A binder for this site on phenol hydroxylase from Alteromonadales had to deal with two kinds of surface at once. One was a polar loop with acidic and basic side chains close together, which are costly to bury without suitable partners. The other was a nonpolar patch formed by strand and helix residues, where shape matters more than charge.

The target sequence was: MKTSYLDLDLIKRDGPFDEFKQDVSVVSVELKSGEQCHQILLMYPNEIIGMNGMSSLPFAVEEVNKVFQTKDDLSTRADMSWVFRERNSKF

The starting antibody Fv was: VH: QVQLVQSGAEVKKPGSSVKVSCEASGVSLDDLVISWVRQAPGQGLEWMGGIFPFFGIPNYAQKFQGRVTITADGLTSTVYMELSRLRSEDTAVYFCARTFSDSSSGGKGLDIWGQGTMVTVSA VL: DIQMTQSPSSLSASVGDRVTITCRASQSIDRYLNWYQQKPGKAPSLLIFSASSLKSGVPSRFSGSGSGTDFTLTISSLQPEDFATYYCQQYVVYPWTFGQGTKVEIK

Folding the sequences together gives this model.
Amino acid sequence: MKTSYLDLDLIKRDGPFDEFKQDVSVVSVELKSGEQCHQILLMYPNEIIGMNGMSSLPFAVEEVNKVFQTKDDLSTRADMSWVFRERNSKF
Amino acid sequence: QVQLVQSGAEVKKPGSSVKVSCEASGVSLDDLVISWVRQAPGQGLEWMGGIFPFFGIPNYAQKFQGRVTITADGLTSTVYMELSRLRSEDTAVYFCARTFSDSSSGGKGLDIWGQGTMVTVSA
Amino acid sequence: DIQMTQSPSSLSASVGDRVTITCRASQSIDRYLNWYQQKPGKAPSLLIFSASSLKSGVPSRFSGSGSGTDFTLTISSLQPEDFATYYCQQYVVYPWTFGQGTKVEIK
């Protein structure tokens, strides 16, 4: 089904996150390995729905140790090209 | 200001589908997050799911997964909820509602509601 | 899913009475709790969000309190327009869930 849901306790611990549009934020993660991934599109409350330049997550959500926002994250407004799932909308 | 206007009442037979519309005015659909909530006669409120129309990403309560489809059409400023394989237990008023978000606290709630659409399912 | 249980299911009160309605969550929801008012034949109205914050335009006789699992809505002096059904609702996680409602009636 969906393997894109972060642990809600992690979101409560590390959030709230600045939202560039209602219910969506650009965030970064640090993995348990110490590796960081940036420019991740997070939808309230805990779903990763996209990532800049990627068609799927390059990590399992269970590997995530921290969620945070960099200066670049905070200044970025994600668009449709980031989104993994097909839209249920016409525009 | 922001208004949500729903389609009219429907009478349906068991096994059929219903599609309820919710037209937004006073704001771009891109700036809304919409939920669908139903209320059976004499009963409480039940959240069915929602959609973030800008990204076209729906969220469904597990109870309705596989039977409900929520879509948005930005050209007509309208969100739709379709419920399939109807049963008598699906008789209810169906509401669409906007999610309010308080930027200072992060609080969220359903602050603007459509007028409701009665769907009656009977043999 | 997080279950929300309201108490009482109904109550009778007179204009001017202090009314207290409680809501209990099946697990901690911190302060992610709303209160709604619904009059017959109408859509619900949001009264309180974040457990205790009054929505704009809501009379000050309404107040909310609580955190964790136990929450309270208080109407300090009941007015004729306050006879309605009241619902709590959690928004910490999907699906959003409502209490079963508390009907406040004229004594």
């Amino acid at each position: 089904m969906k393997t894109s849901y972060l642990d809600l306790d992690l979101i409560k611990r590390d959030g709230p996150f600045d939202e560039f549009k209602q219910d969506v934020s650009v965030v970064s993660v640090e993995l348990k390995s110490g590796e960081q991934c940036h420019q991740i599109l997070l939808m309230y409350p805990n779903e990763i729905i996209g990532m800049n330049g990627m068609s799927s997550l390059p990590f399992a959500v269970e590997e995530v140790n921290k969620v945070f926002q960099t200066k670049d994250d905070l200044s970025t407004r994600a668009d449709m090209s980031w989104v993994f799932r097909e839209r249920n909308s016409k525009f | 200001q922001v208004q949500l206007v729903q389609s009219g009442a429907e009478v349906k037979k068991p096994g059929s589908s219903v599609k309820v519309s919710c037209e937004a005015s006073g704001v771009s659909l891109d700036d809304l997050v919409i939920s669908w909530v139903r209320q059976a006669p004499g009963q409480g409120l039940e959240w069915m799911g929602g959609i973030f129309p800008f990204f076209g990403i729906p969220n469904y309560a597990q109870k309705f997964q596989g039977r409900v489809t929520i879509t948005a059409d930005g050209l007509t400023s309208t969100v739709y909820m379709e419920l399939s394989r109807l049963r008598s237990e699906d008789t209810a008023v169906y509401f669409c509602a906007r999610t309010f978000s308080d930027s200072s606290s992060g609080g969220k709630g359903l602050d603007i509601w459509g007028q409701g659409t009665m769907v009656t399912v009977s043999a | 899913d997080i279950q929300m249980t309201q108490s009482p299911s109904s109550l009778s009160a007179s204009v001017g009475d202090r009314v207290t309605i409680t809501c209990r969550a099946s697990q901690s929801i911190d302060r992610y709790l709303n209160w709604y008012q619904q009059k017959p034949g109408k859509a619900p109205s949001l009264l309180i969000f974040s457990a205790s914050s009054l929505k704009s335009g809501v009379p000050s006789r309404f107040s909310g309190s609580g955190s964790g699992t136990d929450f309270t809505l208080t109407i300090s002096s009941l007015q004729p327009e306050d006879f309605a059904t009241y619902y709590c609702q959690q928004y910490v996680v999907y699906p959003w869930t409502f209490g079963q409602g508390t009907k406040v009636e004229i004594k």

HC and LC mark residues of the binder's heavy and light chains, numbered sequentially along each chain, and unprefixed residues belong to the target. The structures here were all computed, and the outcomes came from evaluating those modelled interfaces, not from measurements.

At the start, CDR-H2 lay across the nonpolar patch, with HC Phe55 against the target's Val24, Leu41, Ile49, Met80 and Val83. CDR-H1 and CDR-H3 met the polar loop from Glu19 to Asp23, while the light chain reached Leu8, Lys12, Tyr44 and Pro45. Each mutant was built on the best design so far and compared with it.

HC Val33→Ile/Lys108→Arg ranked better than the starting design. In CDR-H1, HC Ile33 lay against the target's Gln22 and Asp23 as valine had, with an extra carbon to fill space. In CDR-H3, HC Arg108 retained the lysine's salt bridges to Glu19 and Asp23 and its contact with Tyr44, and added packing against Asp23. HC Phe55 also gained Phe20 and Ala78, while LC Trp96 lost Tyr44. A snugger fit may explain the gain, though this mutant could not assign it to either change. Both were carried forward.

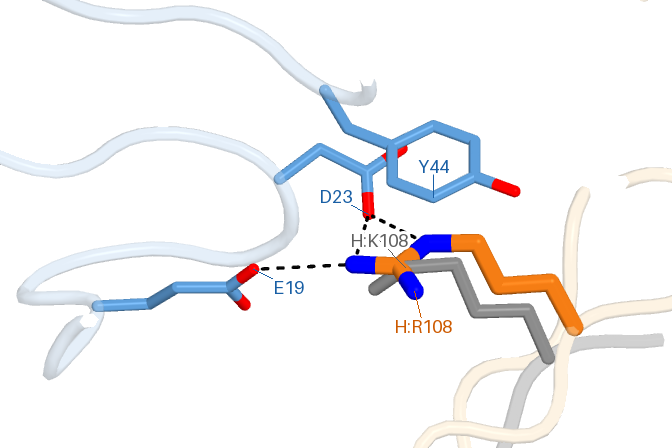
HC Lys108→Arg beside target Glu19, Asp23 and Tyr44, with the old side chain in gray, the new one in orange and target residues in blue. Dashes in these pictures mark polar contacts in a single prediction; the text counts only contacts that most of the models share.

HC Phe52→Tyr gave a better predicted binder and became the best design so far. This CDR-H2 phenylalanine had rested against the target's Lys21, Gln22, Val24 and Met43. Tyrosine gave up Val24 and Met43 but stayed on the polar loop and hydrogen bonded to the Gln22 backbone. Where polar and nonpolar surfaces meet, a hydroxyl may have been one way to make the ring fit its surroundings.

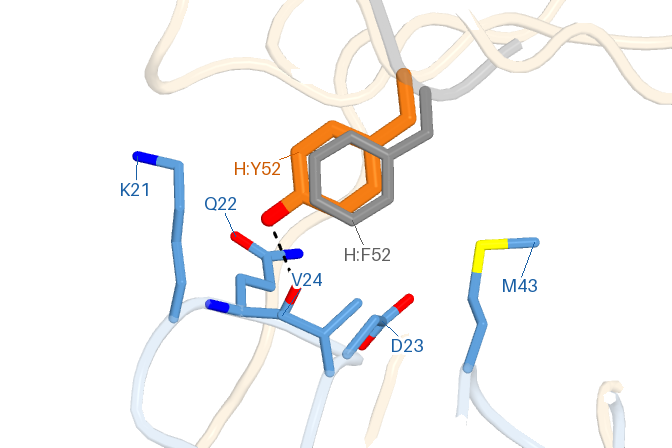
HC Phe52→Tyr with target Lys21, Gln22, Asp23, Val24 and Met43.

HC Tyr52→Asn/Ser101→Gln ranked about the same and was not kept. The short HC Asn52 only grazed the target, losing the ring's packing and its bond to Gln22. In CDR-H3, HC Gln101 stayed against Gln22 as serine had and reached far enough to hydrogen bond to Glu19, while LC Trp96 gained a hydrogen bond to Tyr44. Gains may have offset losses, or neither change may have mattered much.

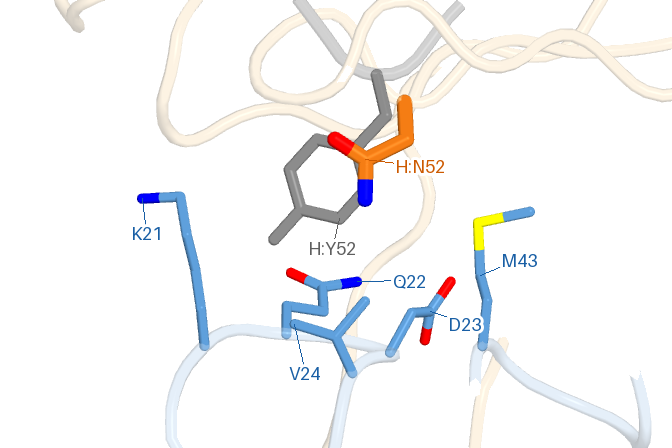
HC Tyr52→Asn with target Lys21, Gln22, Asp23, Val24 and Met43.

With HC Asp31→Trp/Tyr52→Trp, the design ranked far worse. HC Asp31 in CDR-H1 had formed a salt bridge with the target's Lys21, and HC Tyr52 had packed against that same lysine. The mutant could not be placed reliably on the target, so its contacts were unknown. Removing the charge partner and crowding the loop with large indoles were both plausible causes.

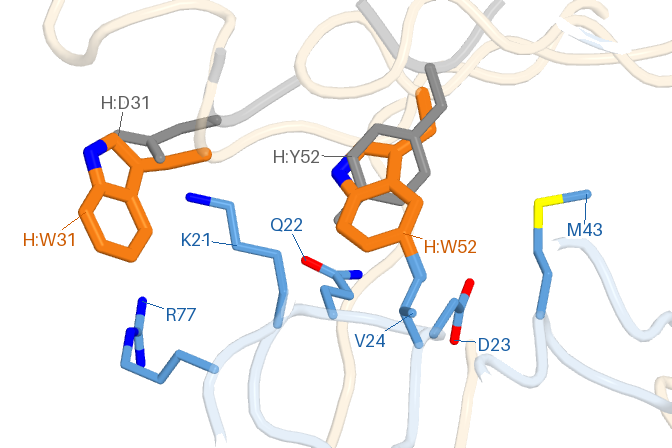
HC Asp31→Trp/Tyr52→Trp with target Lys21, Gln22, Asp23, Val24, Met43 and Arg77.

HC Phe54→Thr/Ser101→Met was a far poorer predicted binder. HC Phe54 in CDR-H2 had spanned the target's Lys21 and Asp79, whereas threonine reached only Lys21. HC Met101 lay against Gln22 much as serine had, and the salt bridge from LC Asp30 to Lys12 disappeared. A flat ring can cover the carbon portions of charged side chains, so its removal was a reasonable suspect, but a greasy methionine beside the polar loop could also have contributed.

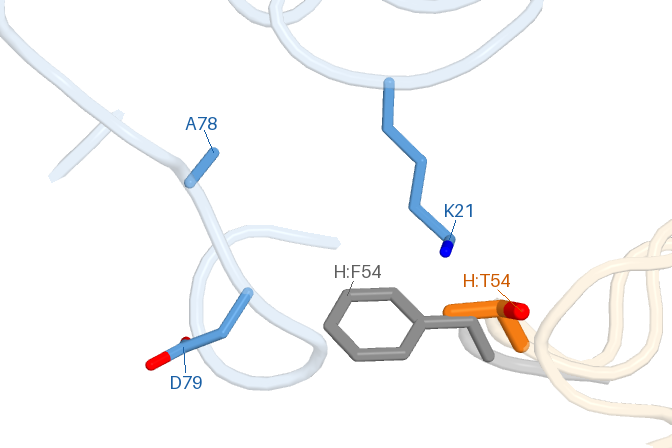
HC Phe54→Thr with target Lys21, Ala78 and Asp79.

HC Ile57→Asp/Ser101→Gln ranked worse. HC Ile57 in CDR-H2 had nestled against the target's Met43, Ile49 and Val83, but aspartate left that patch and merely brushed Asn88 and Phe91. The binder shifted, with HC Phe55 trading Phe20, Leu41 and Asp79 for Met43, Ile49 and Met80. HC Gln101 again bonded to Glu19. Since that glutamine had already appeared in a mutant that held its rank, the likelier problem was a carboxylate facing nonpolar surface.

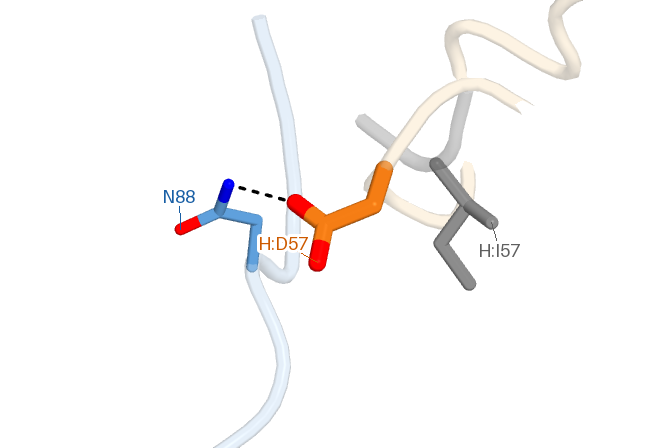
HC Ile57→Asp near target Asn88, with the old binder laid onto the new pose.

LC Tyr94→Leu left the ranking essentially unchanged. The CDR-L3 tyrosine had packed against the target's Pro45, which leucine scarcely reached. However, LC Trp96 now lay against both Tyr44 and Pro45, and HC Asn59 gained a hydrogen bond to Arg87. The neighbouring tryptophan may have covered for the missing ring. The tyrosine was retained.

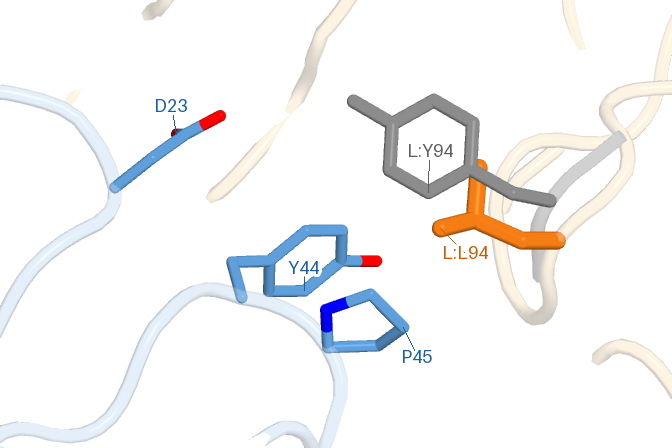
LC Tyr94→Leu with target Asp23, Tyr44 and Pro45.

HC Gly56→Arg also ranked level with the best design so far and was set aside. The CDR-H2 glycine had used its backbone to hydrogen bond with the target's Ser89. Arginine lost those bonds and instead lay against Met80 and Phe91, without finding an acidic partner. Packing by its long side chain apparently made an even trade for the backbone interactions.

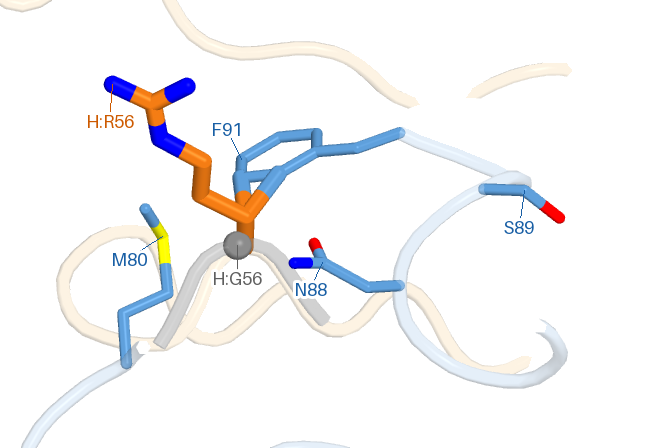
HC Gly56→Arg with target Met80, Asn88, Ser89 and Phe91.

A poorer predicted binder came from LC Tyr91→Pro. The backbone of this CDR-L3 tyrosine had hydrogen bonded to the target's Tyr44, whereas proline hardly contacted it. HC Phe55 gained contact with Lys21, which did not make up the difference. Proline restricts backbone angles and has no amide hydrogen, so it probably disturbed the geometry that the bond needed. Even a backbone contact can depend on which residue supplies it.

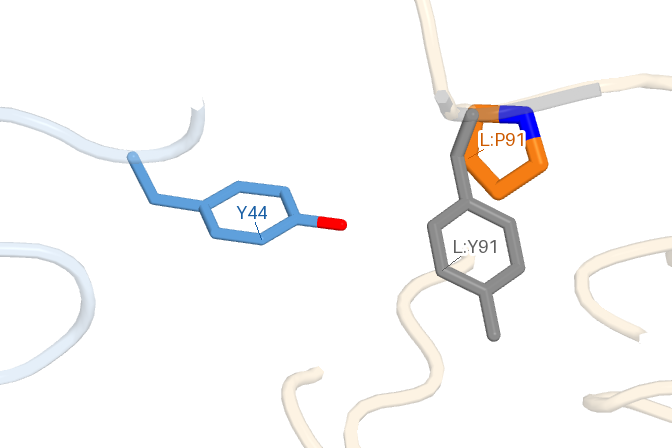
LC Tyr91→Pro beside target Tyr44.

Reverting with HC Arg108→Lys made no clear difference to the ranking. Lysine retained the salt bridge to the target's Asp23 and the packing on Asp23 and Tyr44, but lost the bridge to Glu19. LC Tyr94 and LC Trp96 both gained contact with Tyr44. Either long, positive side chain seemed adequate, which hinted that the earlier paired gain owed more to HC Ile33, although the background had since changed. Arginine stayed.

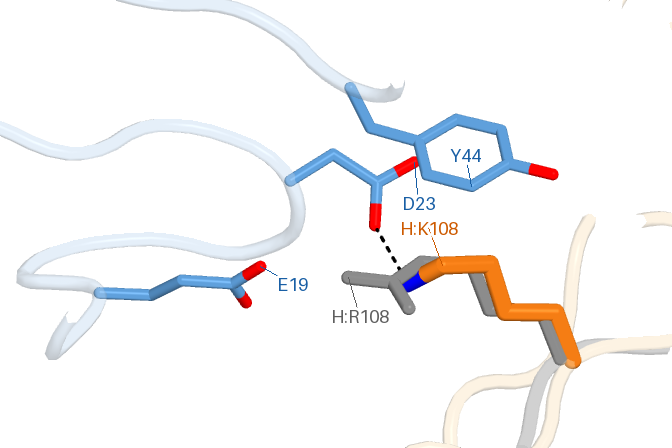
HC Arg108→Lys with target Glu19, Asp23 and Tyr44.

HC Arg108→His ranked worse. Histidine still packed against the target's Asp23 and Tyr44, but offered only a hydrogen bond to Asp23 in place of the salt bridges. The LC Tyr91 bond to Tyr44 and the LC Val93 contact with Leu8 were lost too. Histidine is shorter than lysine or arginine and mostly uncharged at neutral pH, so the series suggested that this acidic spot favored a positive charge with enough reach.

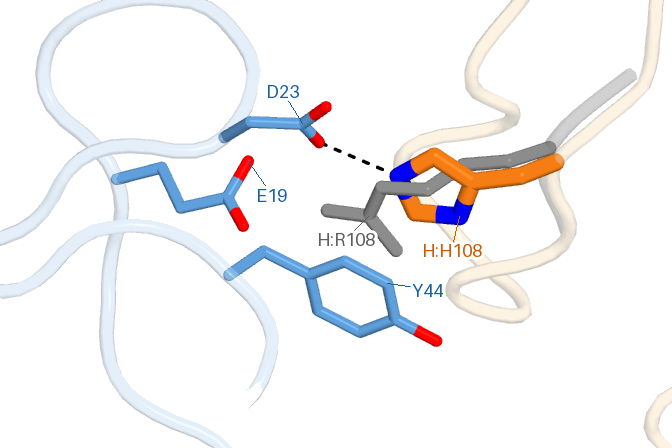
HC Arg108→His with target Glu19, Asp23 and Tyr44.

The pair HC Gly56→Trp/Ile57→Asp was a poorer predicted binder. HC Trp56 exchanged the backbone bonds to the target's Ser89 for packing on Phe91. HC Asp57 again abandoned Met43, Ile49 and Val83, this time forming a salt bridge with Arg87 while sitting near the like-charged Glu47. The binder shifted and HC Phe55 swapped partners just as in the other HC Asp57 mutant. That repetition pointed toward the aspartate, though the tryptophan's share was unknown.

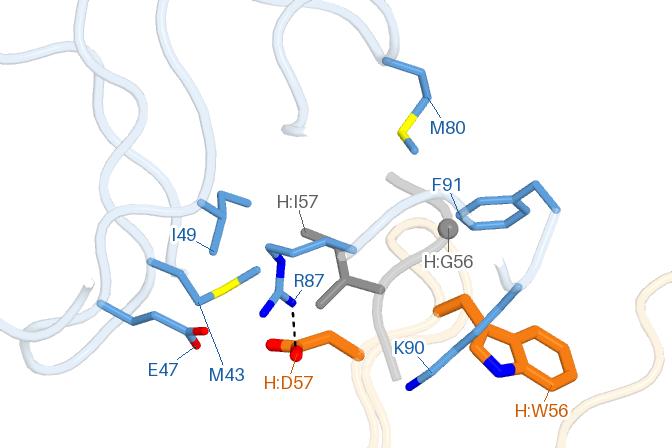
HC Gly56→Trp/Ile57→Asp with target Met43, Glu47, Ile49, Met80, Arg87, Lys90 and Phe91.

HC Phe55→Leu ranked far worse. The CDR-H2 phenylalanine had reached the target's Phe20, Val24, Leu41, Asp79 and Val83, while leucine held only Asp79 and Val83. HC Tyr52 also lost its packing on Lys21 and Gln22. Leucine is hydrophobic too, so greasiness alone was evidently insufficient. The ring's length and flat shape probably filled the patch and helped seat the rest of the loop.

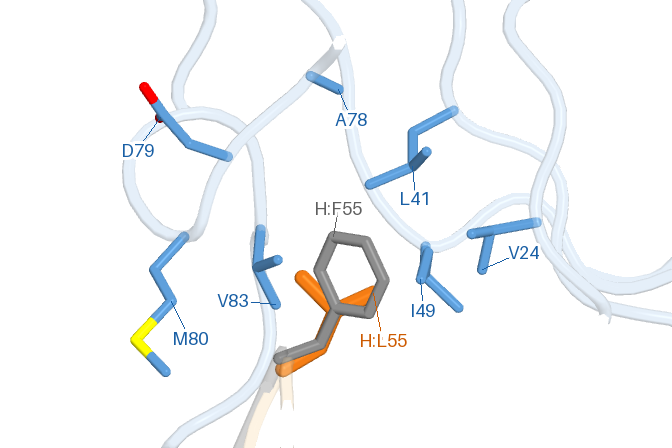
HC Phe55→Leu with target Val24, Leu41, Ile49, Ala78, Asp79, Met80 and Val83.

For LC Asp30→Tyr, the ranking was much the same, and the change was not adopted. The CDR-L1 aspartate had formed a salt bridge with the target's Lys12. Tyrosine instead lay along that lysine and hydrogen bonded to Asp9. Salt bridges at an interface's edge compete with water and often contribute modestly, which may be why a different set of contacts served equally well.

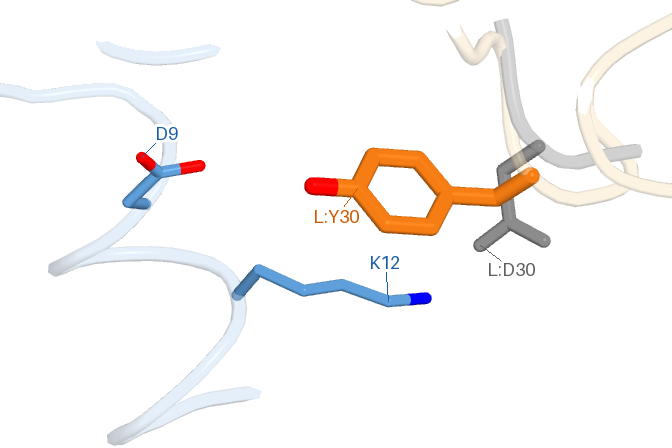
LC Asp30→Tyr with target Asp9 and Lys12.

HC Ile57→Leu/Ser101→Arg ranked worse. HC Leu57 preserved the contacts with the target's Met43, Ile49 and Val83 and added Arg87. HC Arg101 remained against Gln22 and gained packing and a salt bridge with Glu19. These contacts did not explain the decline. Leucine's different branching might have fitted less comfortably, or the new arginine might have competed with HC Arg108 for Glu19, but neither change was tested alone.

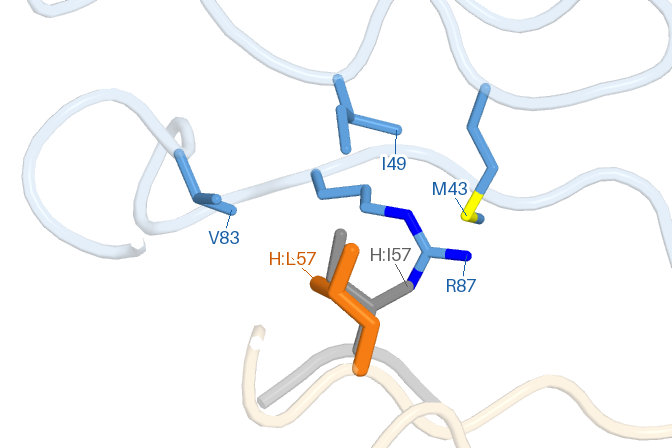
HC Ile57→Leu with target Met43, Ile49, Val83 and Arg87.

HC Tyr52→Val was neither a better nor a poorer predicted binder, so tyrosine remained. Valine gave up the target's Lys21 and Gln22, including the backbone hydrogen bond, and packed on Met43 instead. HC Phe55 gained Ile49 and a backbone bond to Arg87, and LC Tyr94 gained Tyr44. The tyrosine's hydrogen bond was therefore dispensable. This border position seemed able to work with either the polar loop or the nonpolar patch.

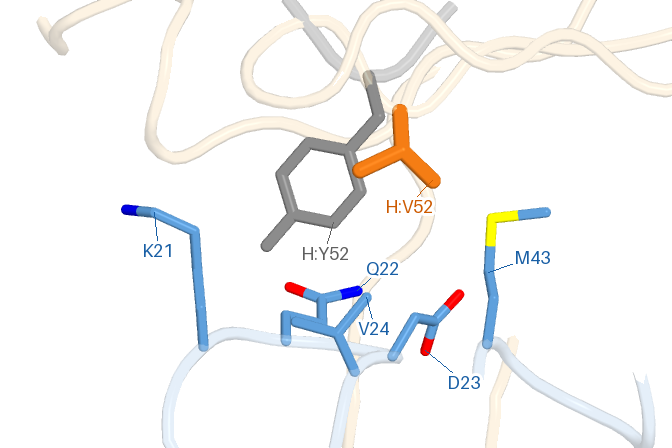
HC Tyr52→Val with target Lys21, Gln22, Asp23, Val24 and Met43.

HC Thr99→His ranked better and was kept. Both residues at this CDR-H3 position made a backbone hydrogen bond to the target's Gln22, so the direct contacts did not account for the gain. Elsewhere, HC Phe55 gained Lys21 as HC Tyr52 lost it, LC Tyr94 packed on Tyr44, and LC Trp96 hydrogen bonded to Tyr44. Histidine may have helped arrange the surrounding loops, although the same light-chain contacts had also appeared in mutants that did not improve.

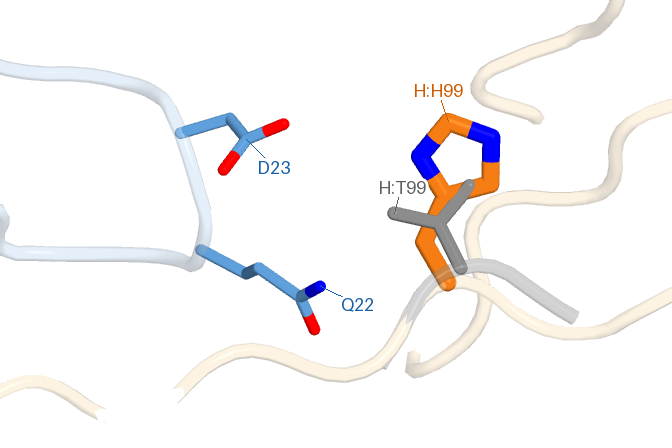
HC Thr99→His with target Gln22 and Asp23.

The best design overall carried HC Val33→Ile/Phe52→Tyr/Thr99→His/Lys108→Arg. It ranked far better than the start, and its interface was predicted with confidence.

Its sequence was: VH: QVQLVQSGAEVKKPGSSVKVSCEASGVSLDDLIISWVRQAPGQGLEWMGGIYPFFGIPNYAQKFQGRVTITADGLTSTVYMELSRLRSEDTAVYFCARHFSDSSSGGRGLDIWGQGTMVTVSA VL: DIQMTQSPSSLSASVGDRVTITCRASQSIDRYLNWYQQKPGKAPSLLIFSASSLKSGVPSRFSGSGSGTDFTLTISSLQPEDFATYYCQQYVVYPWTFGQGTKVEIK

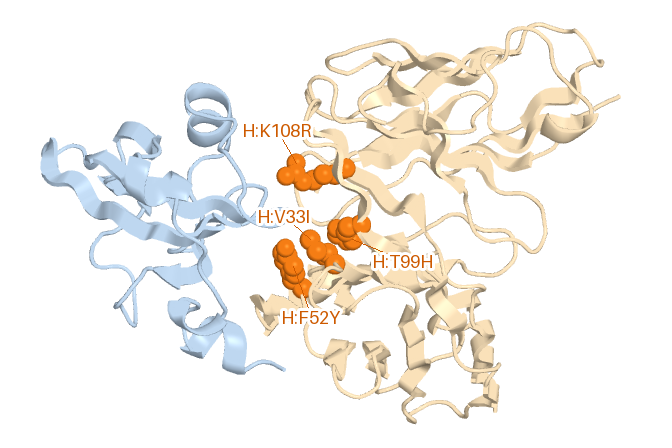
The whole final complex, with the target in pale blue, the binder in pale orange and side chains that differ from the start as orange spheres.

Taken together, the predictions favored a well-shaped hydrophobic CDR-H2 supported by charges matched to the polar loop. The clearest preference was for HC Phe55 against the target's Phe20, Val24, Leu41 and Val83. Mutants with paired changes also supported keeping HC Ile57 on Met43 and Ile49, HC Phe54 across Lys21 and Asp79, and the acidic HC Asp31 opposite Lys21. The target's Asp23 and Glu19 were best served by arginine or lysine at HC 108, and Tyr44 by an intact backbone bond from LC Tyr91.

Around the target's Gln22, the predictions favored histidine over threonine at HC 99, tyrosine or valine at HC 52 and, less certainly, isoleucine at HC 33. HC 56, LC 30 and LC 94 each tolerated a quite different side chain without gain. They argued against a smaller side chain at HC 55, an acid at HC 57, histidine at HC 108, proline at LC 91, and tryptophans at HC 31 and HC 52 together. Mutants that added a salt bridge while altering HC Ile57 still ranked worse, so the modelled site favored preserving the hydrophobic fit over collecting extra polar contacts.